A methionine in a loop of the target, a DsrE/DsrF-like family protein, offers a flexible, nonpolar side chain amid helices and strands rich in polar groups. This is the surface that our binder, a nanobody, faces.

The target sequence: MSGKIAIVINSGWDQKDKVTSGLHVAKRIFDAKEENQIDAVEVFLFTGAVKLLESVPPEVDKTLTELREAGLMVGACSNQVNNWKLTDPATKYSINLEFARDAFSRYAREGYTVLTF

The starting nanobody: EVQLVESGGGLVQPGRSLTLSCAASGSTFSIDNAGWYRQAPGKQRELVAAILDYGSNSADSVKGRFTISRDNAKNSIYLQMNSLRPEDTALYYCARYDRSRRSMLYWGQGTQVTVSS

Structure prediction before any mutation:
Amino acid sequence: MSGKIAIVINSGWDQKDKVTSGLHVAKRIFDAKEENQIDAVEVFLFTGAVKLLESVPPEVDKTLTELREAGLMVGACSNQVNNWKLTDPATKYSINLEFARDAFSRYAREGYTVLTF
Amino acid sequence: EVQLVESGGGLVQPGRSLTLSCAASGSTFSIDNAGWYRQAPGKQRELVAAILDYGSNSADSVKGRFTISRDNAKNSIYLQMNSLRPEDTALYYCARYDRSRRSMLYWGQGTQVTVSS
């Protein structure tokens, strides 16, 4: 059985090192997944990280674009994106909208190791 | 297991049009997030266009020329490519996110598009 990793980013830009580290490590895990026997890697944006979509910092814009180009799935809380009217920036990064309850429950049900940033 | 089959590629002159198709083999499913990627020899794979349940996006290099669409009844997505240029020459891949199969993008084998005189 190979591993599955979910990188859940809760932090906003007041904790920018957590945001950037979470995004960068997700890309690094994805790039090395064959070597490290990782079957699935997901990023999920929640709370502070969703708020970043209002005004995306350049470093975050670059990394989210790299994740999109690599085909690494980035999800975000559907309620927060819709309630905060962030569907346009979410569309830019091809973000999959999912209820947080469904995403987190799926991680538990399907044996993901969840790392929070 | 879902297989994605691309078709519609070929050799065309600059300024002409092609329509690429991508069908999922032997399966019925809702296409939530799907897209077209391309890779030219010696280049990195890049997103061409993506279609989401709440919107769509496309690469700046093809904006206004390429249009992604879907037909859920046929379980297919399409890429309408107008005003083709030599730099559009690449192997075009259909990619699909299957939420029921745990977030991995599935990739087709690709269909070659060559734009030259």
């Amino acid at each position: 059985m190979s591993g599955k990793i979910a990188i859940v980013i809760n932090s906003g830009w007041d904790q920018k090192d957590k945001v950037t580290s979470g995004l960068h490590v997700a890309k690094r895990i994805f790039d090395a997944k064959e070597e490290n026997q990782i079957d699935a890697v997901e990023v999920f944006l929640f709370t502070g990280a969703v708020k970043l979509l209002e005004s995306v910092p350049p470093e975050v814009d670059k990394t989210l674009t790299e994740l999109r180009e690599a085909g690494l799935m980035v999800g975000a809380c559907s309620n927060q994106v819709n309630n905060w009217k962030l569907t346009d920036p979410a569309t830019k990064y091809s973000i999959n909208l999912e209820f947080a309850r469904d995403a987190f429950s799926r991680y538990a049900r399907e044996g993901y190791t969840v790392l929070t940033f | 297991e879902v297989q994605l089959v691309e078709s519609g590629g070929g050799l065309v002159q600059p300024g002409r049009s092609l329509t690429l198709s991508c069908a999922a083999s032997g399966s019925t499913f809702s296409i939530d997030n799907a897209g077209w990627y391309r890779q030219a020899p010696g280049k990195q794979r890049e997103l061409v266009a993506a279609i989401l349940d709440y919107g769509s996006n496309s690469a700046d290099s093809v904006k206004g020329r390429f249009t992604i669409s879907r037909d859920n009844a046929k379980n297919s997505i399409y890429l309408q490519m107008n005003s083709l240029r030599p730099e559009d020459t690449a192997l075009y891949y259909c990619a699909r996110y299957d939420r029921s199969r745990r977030s991995m993008l599935y990739w087709g084998q690709g269909t070659q598009v060559t734009v030259s005189s």

Every structure and every effect on binding here is computed rather than measured. Residues are numbered sequentially along each chain, not by an antibody scheme. All replacements are in the binder, and each design is built on and compared with the reference, the best design so far.

## S103Y

Binder Ser103, in CDR3, only grazes that methionine, target Met73. Which way does S103Y shift affinity?

Neither way: predicted affinity is about the same, and the starting nanobody remains the reference. The tyrosine finds no lasting partner, so its larger surface probably goes unused.

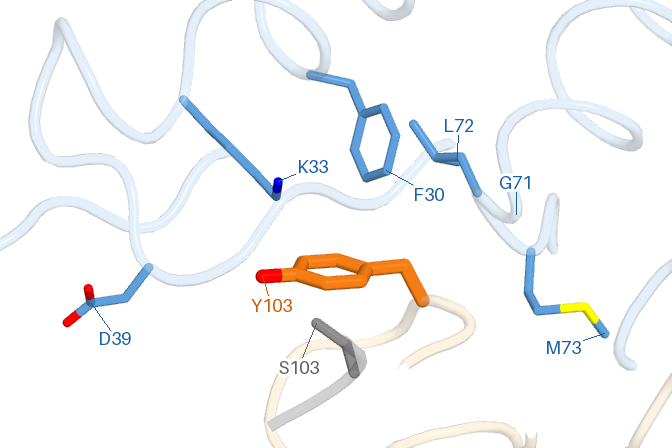
S103Y near target Phe30, Lys33 and Met73, with the old binder laid onto the new pose, the old side chain gray, the new one orange and target residues blue. These views use one predicted model apiece and draw its polar contacts as dashes; the description keeps to bonds found in a majority of the models.

## L52N

Binder Leu52, in CDR2, rests against target Thr91 and Ser94, where a helix gives way to a loop. How does L52N affect binding strength?

Predicted binding weakens greatly. The asparagine holds no steady contact, and the nanobody sits differently. Although both target residues are polar, this spot seems to prefer a nonpolar partner.

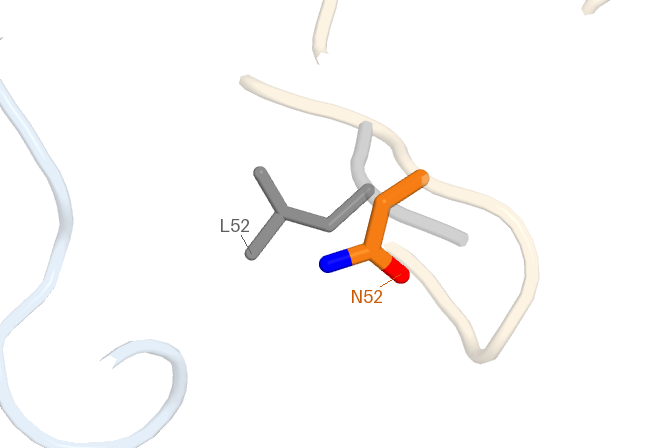
L52N, with the old binder laid onto the new pose and no target residue near enough to draw.

## L52F+Y54L

Near Leu52 and its target partners Thr91 and Ser94, binder Tyr54 lies against target Thr87, Ala90, Thr91, Ile95 and Leu97, hydrogen bonding to the backbone of Ala90 and Ile95. What does L52F+Y54L do to affinity?

It lowers expected affinity sharply, and no reliable pose emerges. Leucine lacks the tyrosine hydroxyl, and phenylalanine may crowd position 52; either could be responsible.

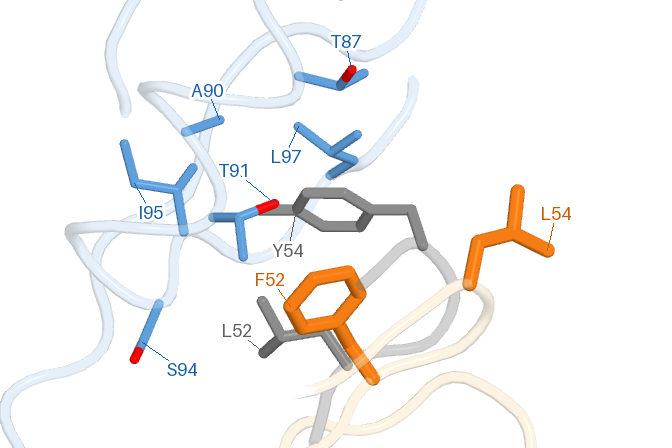
L52F+Y54L laid onto the earlier pose, beside target Ala90, Thr91, Ser94 and Ile95.

## R99N+R102Y

In CDR3, binder Arg99 hydrogen bonds to target Asn96, and binder Arg102 leans on target Glu110. In which direction does R99N+R102Y move affinity?

Downward; predicted affinity drops. The asparagine has no stable partner, and the tyrosine only brushes Glu110. The reach or charge of the arginines may be what is missed.

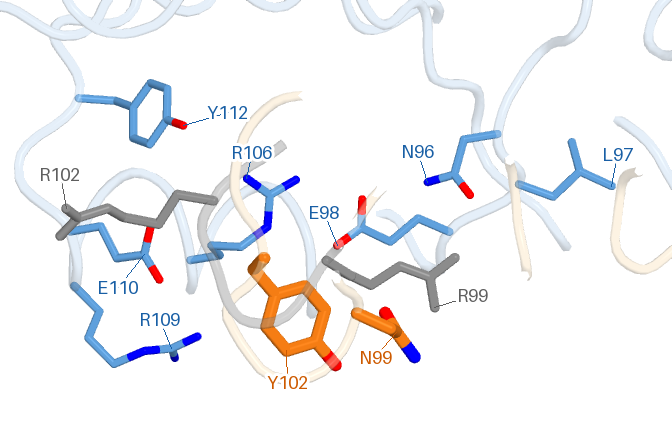
R99N+R102Y near target Asn96, Glu98 and Glu110.

## A50Y+R102Y

Binder Ala50, in CDR2, just reaches target Ser94, while binder Arg102 meets target Glu110. What is the impact of A50Y+R102Y on binding strength?

Modelled binding strength falls steeply, and the nanobody's placement becomes uncertain. The previous design kept a pose with R102Y, so crowding at position 50 is a plausible cause, though A50Y is not tested alone.

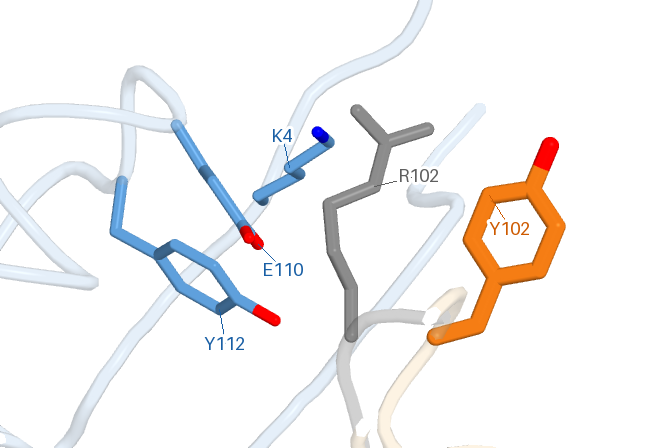
R102Y with target Lys4, Glu110 and Tyr112.

## I31D+S103Y

Binder Ile31, in CDR1, has no regular contact with the target, and binder Ser103 skims target Met73. What does I31D+S103Y do to affinity?

It raises predicted affinity, and this design becomes the reference. Binder Tyr103 now lies against target Phe30 and Lys33, whose ring and long carbon chain suit an aromatic partner. Binder Asn33 meets target Met73, binder Arg102 forms a salt bridge with target Glu98, and binder Met104 bonds backbone to backbone with target Gly71, which binder Leu105 leaves.

Since S103Y alone changes little, Asp31 appears to enable this arrangement. It makes no steady contact itself, so how it helps is unclear.

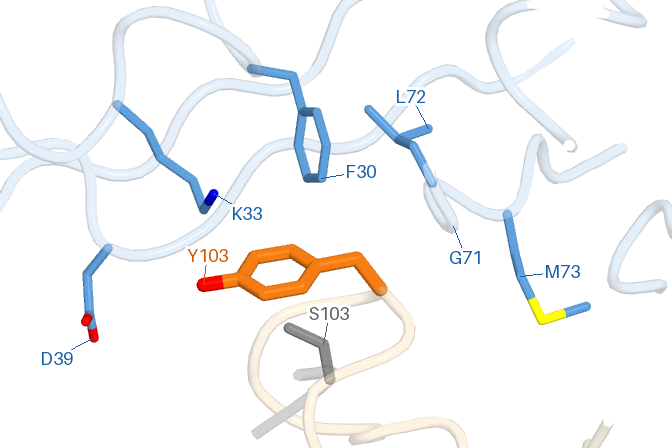
S103Y near target Phe30, Lys33 and Gly71, with the old binder laid onto the new pose.

## R101H+Y103N

Binder Arg101, in CDR3, forms a salt bridge with target Asp39, and binder Tyr103 covers target Phe30 and Lys33. Which way does R101H+Y103N push affinity?

Far downward, in the prediction. The pose changes, the histidine has no lasting partner, and the asparagine hydrogen bonds to target Glu42 and touches Met73. These contacts apparently cannot make up for losing the charge pair and the ring together.

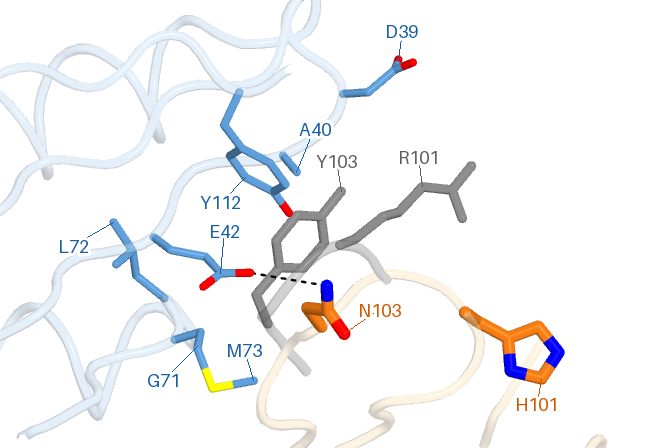
R101H+Y103N near target Asp39, Glu42 and Met73.

## N57D+R101L

Binder Asn57, in CDR2, sits against target Thr91 and hydrogen bonds to its backbone and to Ser94. Binder Arg101 pairs with target Asp39. How does N57D+R101L affect binding strength?

Computed binding strength decreases greatly, with no dependable pose. An aspartate side chain cannot donate hydrogen bonds as asparagine does, and leucine cannot form a salt bridge, so both loops may suffer.

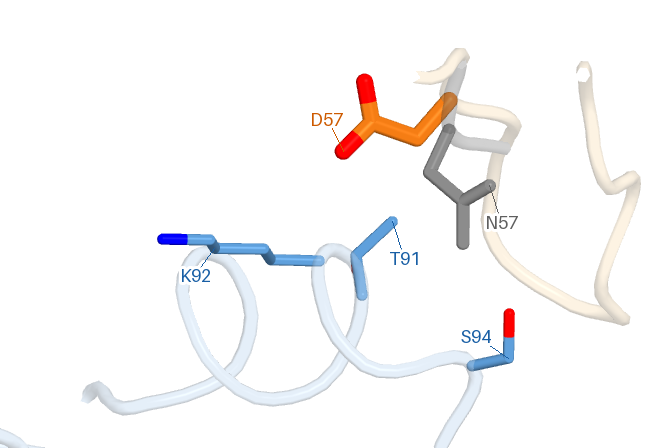
N57D laid onto the earlier pose, beside target Thr91, Lys92 and Ser94.

## N57Y

Binder Asn57 still bonds to target Thr91 and Ser94. What does N57Y alone do to affinity?

It lowers predicted affinity. The tyrosine hydrogen bonds to target Arg68 and lies along Arg68, Thr91 and Lys92. In this reference, those contacts may not repay the loss of the asparagine's hydrogen bonds.

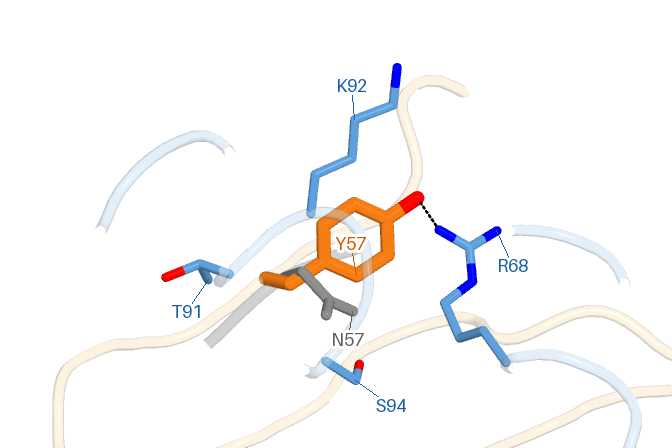
N57Y among target Arg68, Thr91, Lys92 and Ser94.

## L52F+M104H

Binder Leu52 touches target Thr91 and Ser94. Binder Met104, in CDR3, nestles against target Gly71 and Met73 and shares a backbone hydrogen bond with Gly71. Where does L52F+M104H take affinity?

Steeply downward, by prediction, and the complex has no convincing arrangement. Both designs containing Phe52 fare badly, which hints at a size limit, but each carries another replacement that could explain it.

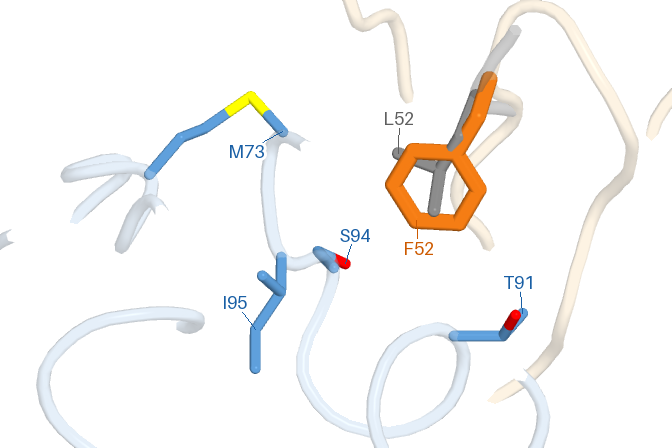
L52F laid onto the earlier pose, near target Met73, Thr91, Ser94 and Ile95.

## N33V+Y54S

Binder Asn33, in CDR1, touches target Met73. Binder Tyr54 fits among target Ala90, Thr91, Ile95 and Leu97, bonding to the backbone there. What is the impact of N33V+Y54S on binding strength?

Expected binding is much weaker, and no pose is trustworthy. Serine keeps a hydroxyl but is probably too short to stand in for tyrosine. The valine may also contribute.

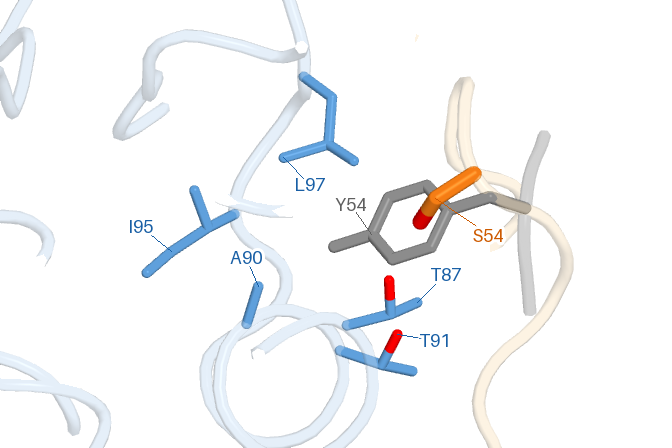
Y54S with target Thr87, Ala90, Thr91, Ile95 and Leu97.

## L105G

Binder Leu105, in CDR3, has no consistent target partner in the reference. What does L105G do to affinity?

It raises modelled affinity, and Gly105 joins Asp31 and Tyr103 in the reference. The glycine has no partner either, so contacts do not explain the gain. Its backbone freedom might help CDR3 settle.

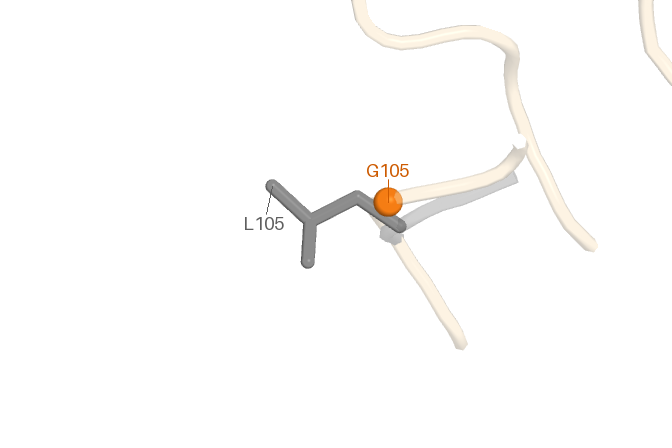
L105G, with no target residue close enough to show.

## N57Y+S58Y

Binder Asn57 now touches target Thr91 and Lys92, keeping its hydrogen bonds to the Thr91 backbone and Ser94. Its neighbor, binder Ser58, makes no sustained contact. Which way does N57Y+S58Y shift affinity?

Upward; predicted affinity rises, and both replacements enter the reference. Binder Tyr57 again bonds to target Arg68 and lies along Arg68, Thr91 and Lys92, while binder Tyr58 finds no steady partner. Arg45, in the binder framework, gains a hydrogen bond to the backbone of target Glu69.

The same Tyr57 contacts accompany a loss in the earlier design, so the difference presumably comes from Tyr58, Gly105 or both.

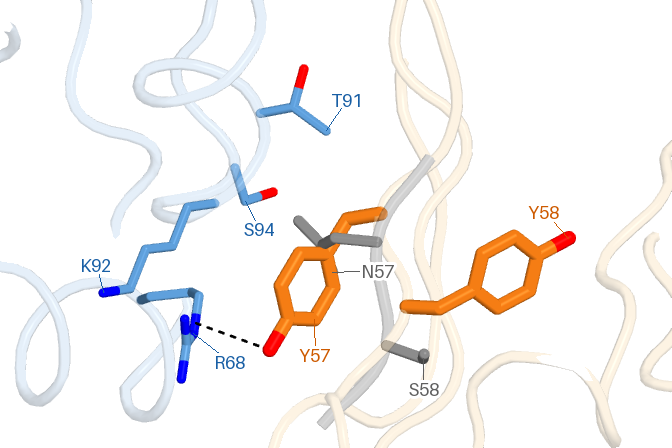
N57Y+S58Y beside target Arg68, Thr91, Lys92 and Ser94.

## Y97I

Binder Tyr97, in CDR3, presses against target Met73. How does Y97I affect binding strength?

Predicted binding strength decreases sharply, leaving no reliable pose. This single replacement shows that the position matters. Methionine often pairs well with an aromatic face, which the shorter, branched isoleucine probably cannot imitate.

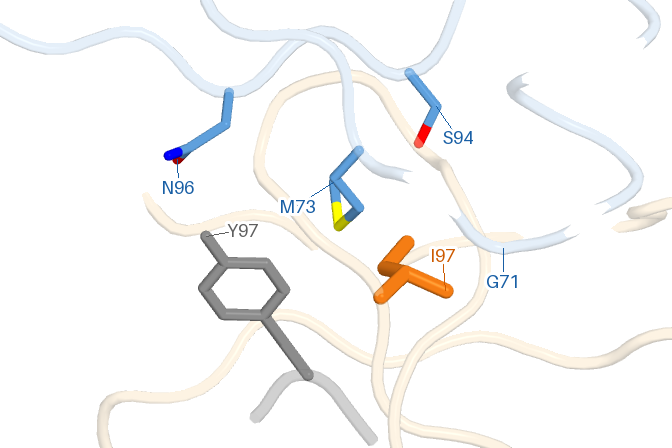
Y97I laid onto the earlier pose, near target Gly71, Met73, Ser94 and Asn96.

## R101I+R102W

Binder Arg101 forms a salt bridge with target Asp39 and a backbone hydrogen bond with Val41. Binder Arg102 pairs with target Glu42 and Glu98, close against the target's similarly charged Arg106. What does R101I+R102W do to affinity?

It lowers computed affinity greatly. The isoleucine only skims target Asp39, Ala40 and Val41. The tryptophan spreads over target Glu42, Asn96, Glu98 and Arg106, but the salt bridges are gone. This acidic patch seems to want positive charge more than nonpolar bulk.

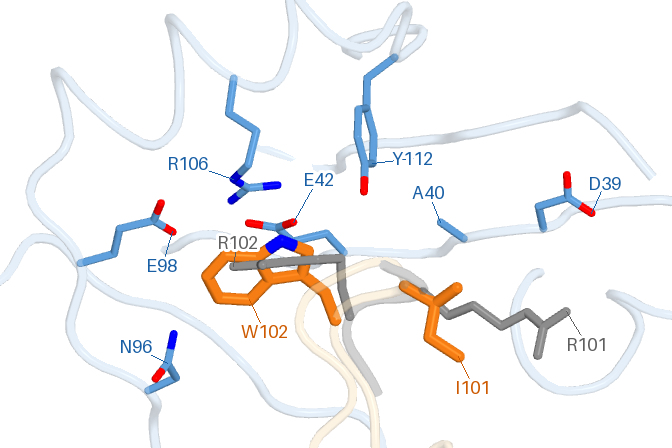
R101I+R102W near target Asp39, Glu42, Glu98 and Arg106.

## Y97M+Y103Q

Binder Tyr97 meets target Met73, and binder Tyr103 meets target Phe30 and Lys33. In which direction does Y97M+Y103Q move affinity?

Downward; expected affinity drops a long way. The new methionine hardly reaches target Asn96, and the glutamine only brushes target Phe30, Val41 and the Met73 loop. Binder Arg101 trades its backbone bond to target Val41 for contacts with Ala40 and the Asp39 backbone, and binder Arg102 loses its salt bridge to target Glu42. One or both rings may therefore help position CDR3.

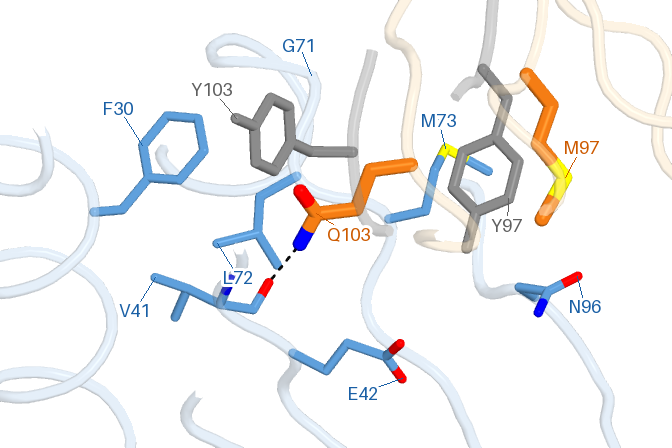
Y97M+Y103Q near target Phe30, Val41, Met73 and Asn96.

## Y54I+Y97V

Binder Tyr54 lies among target Thr87, Ala90, Thr91, Ile95 and Leu97, bonded to the backbone, while binder Tyr97 rests on target Met73. What is the impact of Y54I+Y97V on binding strength?

Predicted binding weakens greatly, and the nanobody cannot be placed with confidence. The effects cannot be separated, but they fit the idea that aliphatic side chains are poor substitutes for these tyrosines.

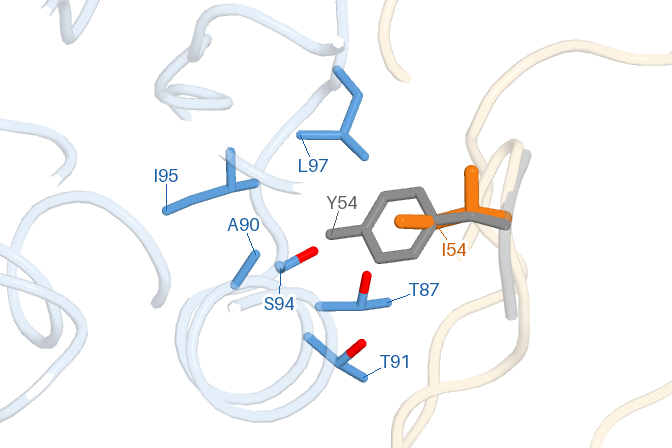
Y54I laid onto the earlier pose, beside target Ala90, Thr91, Ile95 and Leu97.

## What the predictions favor

The best design overall is I31D+N57Y+S58Y+S103Y+L105G, which has a confidently modelled interface and is predicted to bind far better than the start.

Its sequence: EVQLVESGGGLVQPGRSLTLSCAASGSTFSDDNAGWYRQAPGKQRELVAAILDYGSYYADSVKGRFTISRDNAKNSIYLQMNSLRPEDTALYYCARYDRSRRYMGYWGQGTQVTVSS

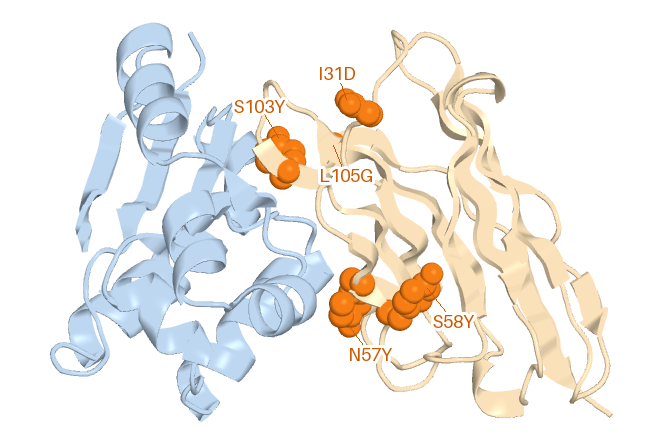
The final complex, with the target pale blue, the binder pale orange and side chains that differ from the start as orange spheres.

Around target Met73, the predictions favor an aromatic ring at binder position 97, accompanied by Asn33 and Met104. Along the target's Thr91 helix, they favor nonpolar Leu52 and Tyr54, which combines a ring with hydrogen bonds to the target backbone. Target Asp39, Glu42 and Glu98 appear to want long, positive side chains at binder positions 101 and 102. Binder framework residues Tyr37, Arg45 and Leu47 hold the target stretch from Arg68 to Ala70.

Other preferences depend on context. Binder Tyr103 engages target Phe30 and Lys33 once Asp31 is in the binder, and binder Tyr57, facing target Arg68, is favored alongside Tyr58 and Gly105. Positions without contacts can thus still matter.

The predictions argue most directly against asparagine at binder position 52 and isoleucine at 97. From paired replacements, they also caution against adding bulk at 50 or 52, removing the rings at 54 or 103, and giving up the CDR3 arginines.